Nanobody edits against a Mss4-like protein

The target is a Mss4-like protein from Delphacidae: MEKEQTLNIDELKEENGKNKRKLVCSFCPSVILIAGDGLYTEIEFALPTMTKQKGSDEVVEDQLSRYWRVANMYDFHNVGFSNTVDRNGQKKYLTCAECDMGPIGFFDTETKLSYVALARVKHEQ

The starting nanobody, numbered sequentially: QVQLVESGGGLVQAGGSLRLSCAASGSDFIFLRMGWYRQAPGKQRDFLAVIRHHGDTKYADSVKGRFTISRDNAKNTAYLQMNSLKVEDTAVYYCAAKDLLDIDEEYWGQGTQVTVSS

Structure prediction before any mutation:
């Protein structure tokens, strides 16, 4: 929540809502999405903690609301879609296909839209 | 179920060239990340090259400049062009695929032998 709130959205999106900068994995140099292919969207969706932290035995989730929506999954460069979505199969998690760090977002199987969390990627020129 | 079949291996003299092919079936090829690996006797399987569905590539330092990975989406086939071959390139070469739409699965071919003689 706090890390998401420190993002300067005006520096990251165009006036039409598209991502101004390319999206890059936070843990490796892999490109996730080039500039212009994501649409800024506010949607409440919690993601499990991205790092391989163990901490306690509990699974920790981050409550997130700021996402890049991607309508055509072919536009992703290095994103993998997980087959394991335990709850009714309505969402799949997205990961970096190069380093396997994730989840960086989710895919909605009903709408066929994908969402990449702003807090889970780097925005690079 | 993705199936991968390698071909093009054989015996070649040092300094020569070979082109390996990997035909893929059982999935939408445009979402496959295609890769080449090799394994010499008694050694671990080594990464050589990968080509992503958008066509961008990555190479191991040991083969950069000598090997070229490519893909032909119309033929559902990936290629490894190997030039300036050295005796240490002798190994079984494996094609691998990762289906981006089913990221938890990785698929392997049966391998093809490449032998480089001096």
């Amino acid at each position: 929540m706090e890390k998401e709130q420190t993002l300067n959205i005006d520096e990251l999106k165009e006036e039409n809502g598209k991502n101004k900068r390319k999206l890059v994995c936070s843990f490796c140099p892999s490109v996730i999405l080039i500039a212009g292919d994501g649409l800024y969207t506010e949607i409440e969706f919690a993601l499990p903690t991205m790092t391989k932290q163990k901490g306690s035995d509990e699974v920790v989730e981050d409550q997130l609301s700021r996402y890049w929506r991607v309508a055509n999954m072919y536009d992703f460069h290095n994103v993998g879609f997980s087959n394991t979505v335990d709850r009714n199969g309505q969402k799949k998690y997205l990961t970096c296909a190069e380093c396997d760090m994730g989840p960086i977002g989710f895919f909605d199987t009903e709408t066929k839209l994908s969402y990449v969390a702003l807090a889970r990627v780097k925005h690079e020129q | 179920q993705v199936q991968l079949v390698e071909s093009g291996g054989g015996l070649v003299q040092a300094g020569g060239s070979l082109r390996l092919s990997c035909a893929a079936s059982g999935s939408d090829f445009i979402f496959l990340r295609m890769g080449w690996y090799r394994q010499a006797p008694g050694k671990q399987r080594d990464f050589l090259a990968v080509i992503r569905h958008h066509g961008d590539t990555k190479y191991a330092d040991s083969v950069k400049g000598r090997f070229t990975i490519s893909r032909d989406n119309a033929k559902n086939t990936a290629y490894l062009q190997m030039n300036s071959l050295k005796v240490e390139d002798t190994a079984v070469y494996y094609c691998a695929a990762k289906d981006l739409l089913d990221i938890d699965e990785e698929y392997w071919g049966q391998g093809t032998q490449v032998t480089v003689s001096s």

All structures and outcomes here are computed, not measured, so real binding may differ.

In round one, what does p.Ile30Val do to a binder residue resting against target Tyr74? It is predicted to be tolerated, without benefit, and is not kept. The smaller valine still reaches Tyr74, although binder His53 and His54 stop packing against that ring.

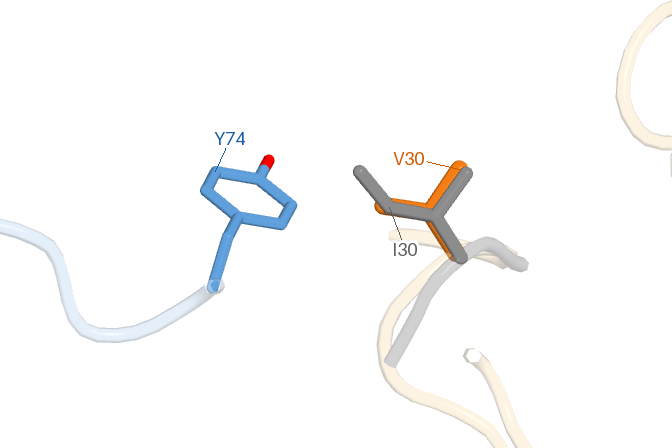
The p.Ile30Val edit beside Tyr74, with the old side chain gray, the new one orange and target residues blue. Throughout, dashed lines are the polar contacts of just the one model drawn; the discussion ignores those that don't recur across predictions.

How does p.Leu100Glu fare, where the binder's leucine makes a backbone hydrogen bond with target Phe81? It is predicted to weaken binding greatly, and no reliable pose emerges. A charged side chain probably suits this nonpolar neighborhood poorly.

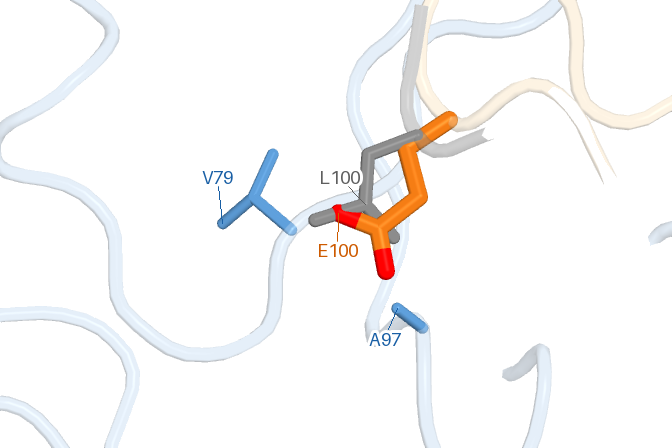
The p.Leu100Glu edit near target Val79 and Ala97.

Binder Ile103 lies against target Gly80, Phe81 and Ala97 and pairs its backbone with Phe81, so what follows from p.Ile103Leu? It comes out behind in the prediction, with the binder's placement uncertain. Both residues are hydrophobic and equal in size, which suggests that shape matters here.

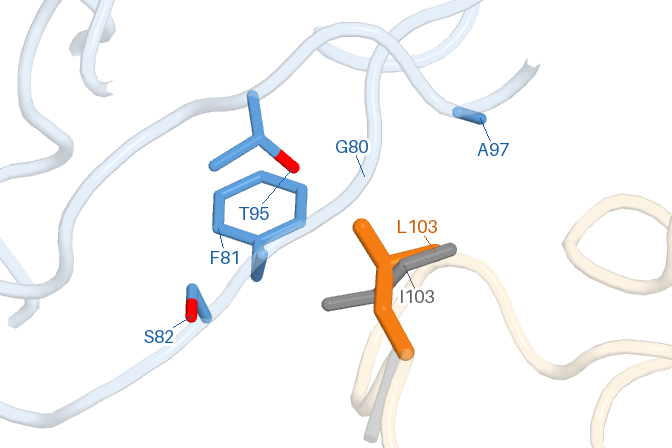
The p.Ile103Leu edit near target Gly80, Phe81 and Ala97.

What if p.Ile103Leu is paired with p.Lys58Leu, replacing a lysine that forms a salt bridge with target Glu98? The pair is predicted to be damaging and gives no dependable pose. Since p.Ile103Leu does similar harm alone, the value of the salt bridge remains unclear.

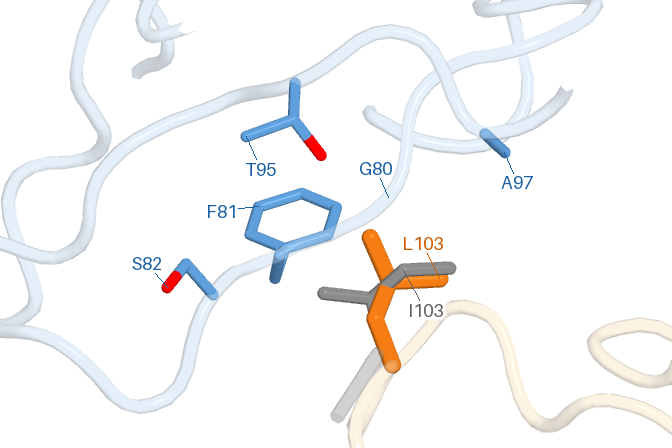
The p.Ile103Leu edit of this pair, near target Gly80, Phe81 and Ala97.

What about p.Phe31Leu with p.His54Thr? Binder Phe31 touches target Met73 and Tyr74, while His54 leans on Tyr74 and His77 and hydrogen-bonds to the backbone of Tyr74 and Phe76. The design falls far behind in the prediction and cannot be placed reliably. Smaller side chains may leave this patch poorly covered, but either edit could be responsible.

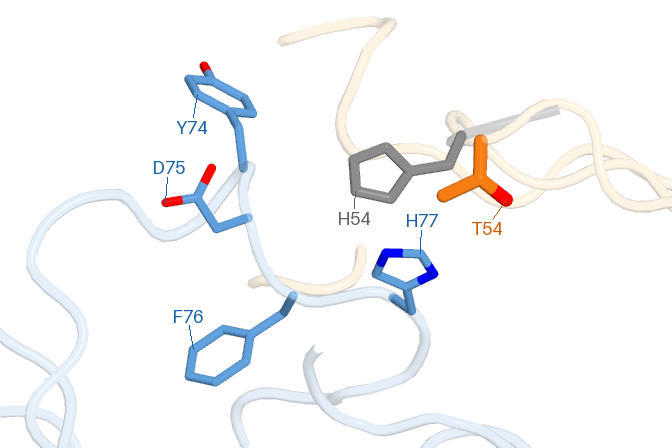
The p.His54Thr edit near target Tyr74, Phe76 and His77.

How do p.Leu100Phe and p.Asp104Asn fare, given that Leu100 pairs with the backbone of target Phe81 and Asp104 only brushes target Ser82, Asn83 and Thr84? They are predicted to weaken binding severely, leaving the pose unresolved. A rigid ring may fit badly, or the lost charge may matter.

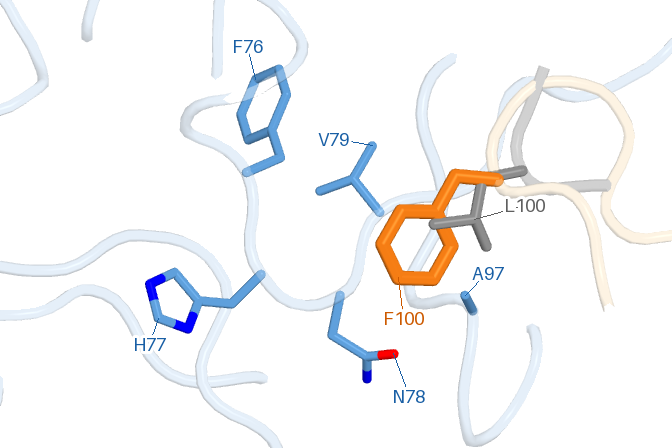
The p.Leu100Phe edit near target Phe76, Val79 and Ala97.

What does p.Ile30Met change where isoleucine meets target Tyr74? The prediction is about level, so the starting sequence remains the best design so far. Methionine keeps the contact, and binder Asp28 gains a hydrogen bond to Tyr74. Perhaps offsetting this, binder His53 and His54 lose their packing on Tyr74, and Leu101 its packing on target Met73.

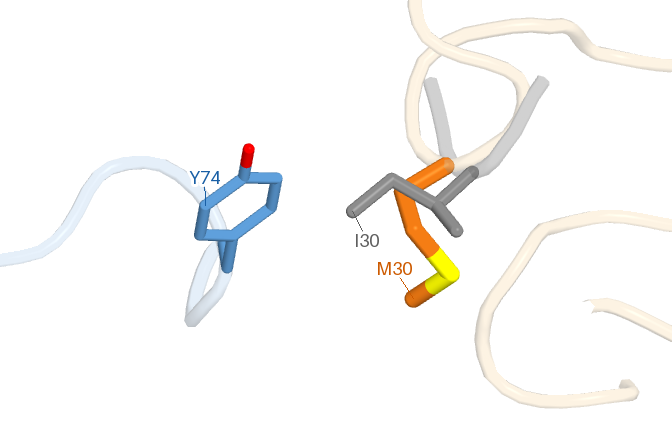
The p.Ile30Met edit beside target Tyr74.

What happens with p.Ile103Arg, where isoleucine covers target Gly80, Phe81 and Ala97? It is predicted to be highly damaging, and no trustworthy pose results. Arginine may be too long and too strongly charged to settle against this strand.

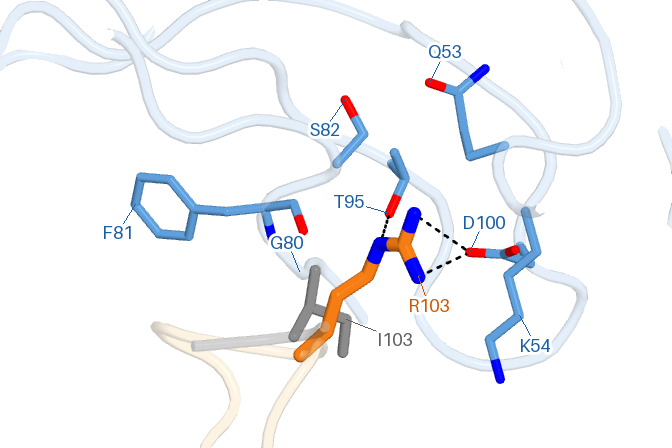
The p.Ile103Arg edit near target Gly80, Phe81, Thr95 and Asp100.

And p.Ile103Asp at that same site, together with p.Leu101Phe, whose leucine touches target Met73 and Phe81? The pair comes out far behind in the prediction, with no settled placement. Burying an acid near target Asp100 could be costly, as could crowding by the new ring.

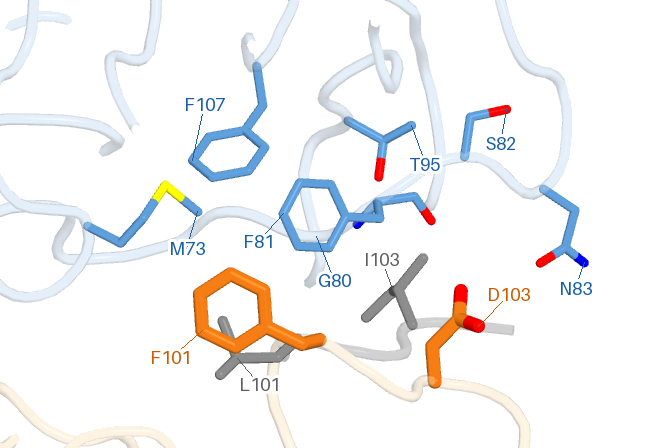
The p.Ile103Asp and p.Leu101Phe edits near target Met73, Gly80 and Phe81.

What comes of p.Phe31Tyr with p.Leu100Met, where Phe31 rests on target Met73 and Tyr74, and Leu100 bonds to Phe81 through its backbone? The pair is predicted to strengthen binding and becomes the best design so far. Tyr31 keeps the old contacts, while Met100 retains the backbone bond and adds packing against Phe81. Its flexible, nonpolar chain may fit this surface better, though the edits are not tested separately.

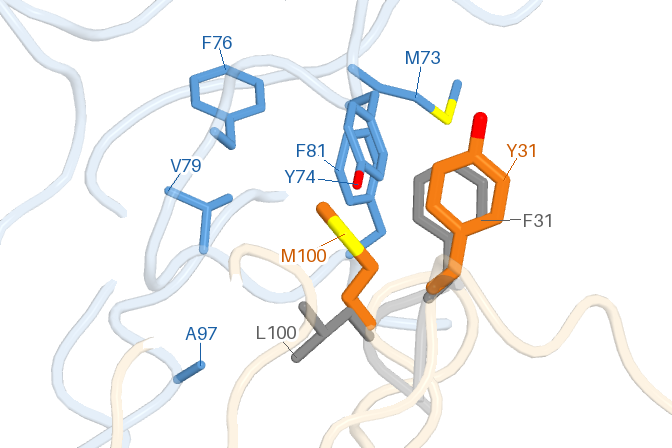
The p.Leu100Met and p.Phe31Tyr edits near target Met73, Tyr74 and Phe81.

In this design, binder Asp104 hydrogen-bonds to target Ser82 and the backbone of Asn83, so how does p.Asp104Gln fare? It is predicted to weaken binding and is dropped. Glutamine bonds to Ser82 and Thr84 but loses the Asn83 backbone bond, while binder Met100 gains contact with target Phe76. The short, charged aspartate probably suits this polar loop better.

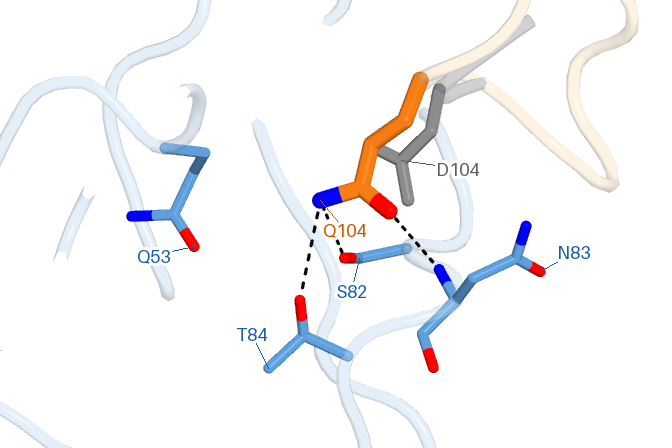
The p.Asp104Gln edit near target Ser82, Asn83 and Thr84.

What does p.Ile103His do, with isoleucine now touching target Gly80 and Phe81 and pairing with the Phe81 backbone? It is predicted to be advantageous and is carried forward. Histidine keeps the backbone bond, lies against target Gly80, Thr95 and Ala97, and hydrogen-bonds to target Asp100. Binder Met100 also reaches target Met73, while binder His53 loses a backbone bond to Tyr74. A compact, flat ring with a polar edge may combine packing and bonding in a way that leucine, arginine and aspartate cannot.

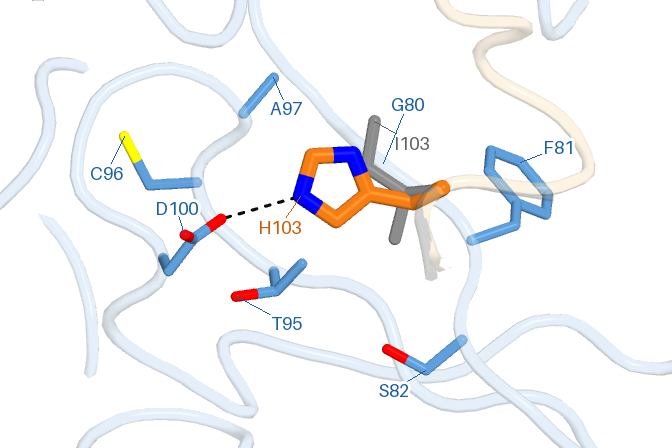
The p.Ile103His edit near target Gly80, Thr95, Ala97 and Asp100.

What about p.His53Ile with p.Asp102Asn? Binder His53 touches target Tyr74 and His77 and bonds to the Phe76 backbone, whereas Asp102 only grazes Phe81. The pair comes out ahead in the prediction and becomes the best design so far. Ile53 packs against Tyr74 and bonds to it through its own backbone, while Asn102 skims Phe81 and Asn83. Binder Asp104 gains packing and a hydrogen bond with target Ser82, and His103 leaves Thr95. These exchanges do not reveal which edit helps.

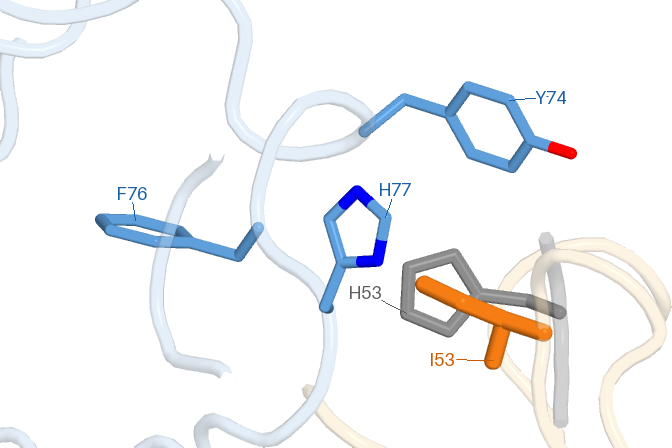
The p.His53Ile edit near target Tyr74, Phe76 and His77.

How do p.Arg52Gln and p.Met100Phe fare? Binder Arg52 hydrogen-bonds to target Asn78 and forms a salt bridge with Glu98, while Met100 contacts Met73, Phe76 and Phe81. Together they are predicted to be very damaging. Gln52 holds Asn78 but loses the salt bridge, and Phe100 loses Met73. Binder Tyr31 also leaves Met73 and Ile53 loses its bond to Tyr74, although Leu101 gains a backbone bond to target Lys92. Lost charge pairing, a bulky ring or both could be to blame.

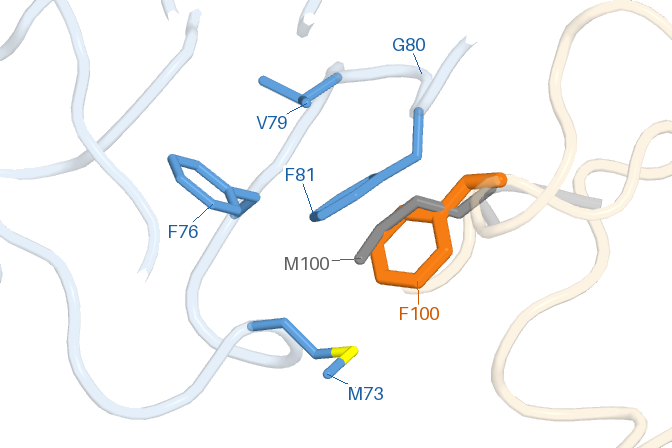
The p.Met100Phe edit near target Met73, Phe76 and Phe81.

What is the effect of p.Arg33Gly, where the binder's arginine lies against target Glu98 and forms a salt bridge with it? It is predicted to weaken binding sharply, with no credible pose. Glycine offers neither charge nor side-chain packing, so the arginine is probably an anchor.

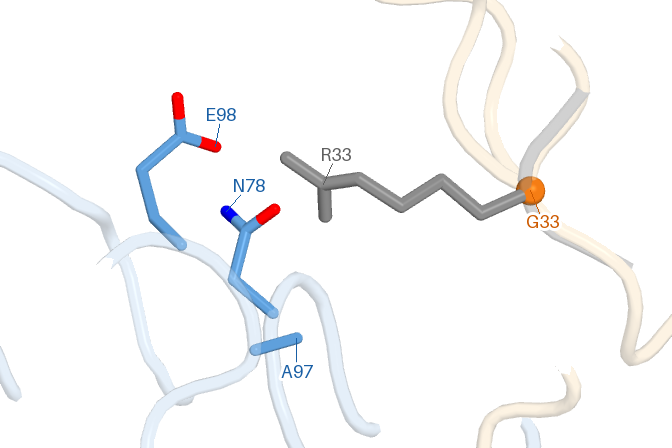
The p.Arg33Gly variant laid onto the earlier design's pose, near target Asn78, Ala97 and Glu98.

What do p.Ile30Lys and p.Tyr31Phe do, where both binder residues touch target Tyr74 and Tyr31 also meets Met73? They are predicted to be tolerated, with no real gain, and are not kept. Both replacements preserve those contacts, suggesting that position 30 is permissive and the tyrosine hydroxyl adds little.

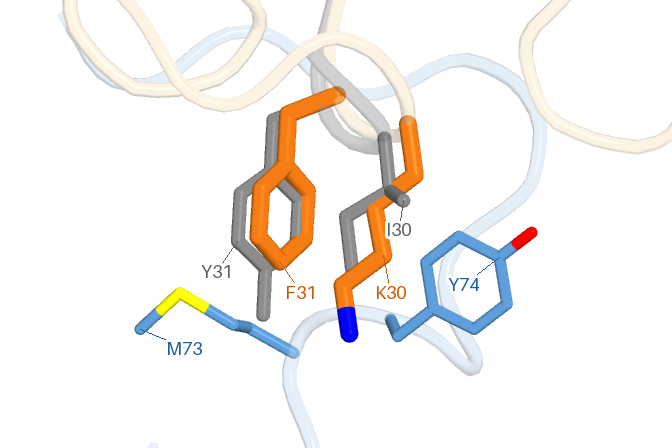
The p.Tyr31Phe and p.Ile30Lys edits beside target Met73 and Tyr74.

The best design overall comes from round thirteen and carries p.Phe31Tyr, p.His53Ile, p.Leu100Met, p.Asp102Asn and p.Ile103His. It finishes far ahead of the start in the prediction, with a confidently modelled interface: QVQLVESGGGLVQAGGSLRLSCAASGSDFIYLRMGWYRQAPGKQRDFLAVIRIHGDTKYADSVKGRFTISRDNAKNTAYLQMNSLKVEDTAVYYCAAKDMLNHDEEYWGQGTQVTVSS

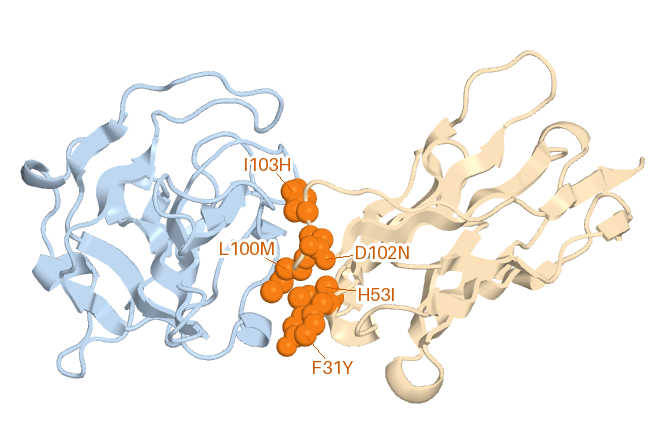
The whole final complex, with the target pale blue, the binder pale orange and side chains that differ from the start as orange spheres.

Against this target, the predictions favor nonpolar cover for Met73, Tyr74, Phe76 and Phe81. The binder supplies it with an aromatic ring at 31, isoleucine at 53, methionine at 100 and leucine at 101, while His54 bonds to the nearby target backbone. Binder positions 100 and 103 pair with the Phe81 backbone, and histidine at 103 also reaches target Asp100. Target Glu98 is met by positive charges from binder Arg33, Arg52 and Lys58, with the clearest evidence for Arg33. Aspartate at binder 104 suits the loop at target Ser82 and Asn83, while position 30 accepts varied side chains.

The predictions argue against glycine at binder 33, glutamate at 100, leucine or arginine at 103, and glutamine at 104. Phenylalanine at 100 or 101, aspartate at 103, leucine at 31, threonine at 54 and glutamine at 52 also look risky, though each appears only alongside another edit.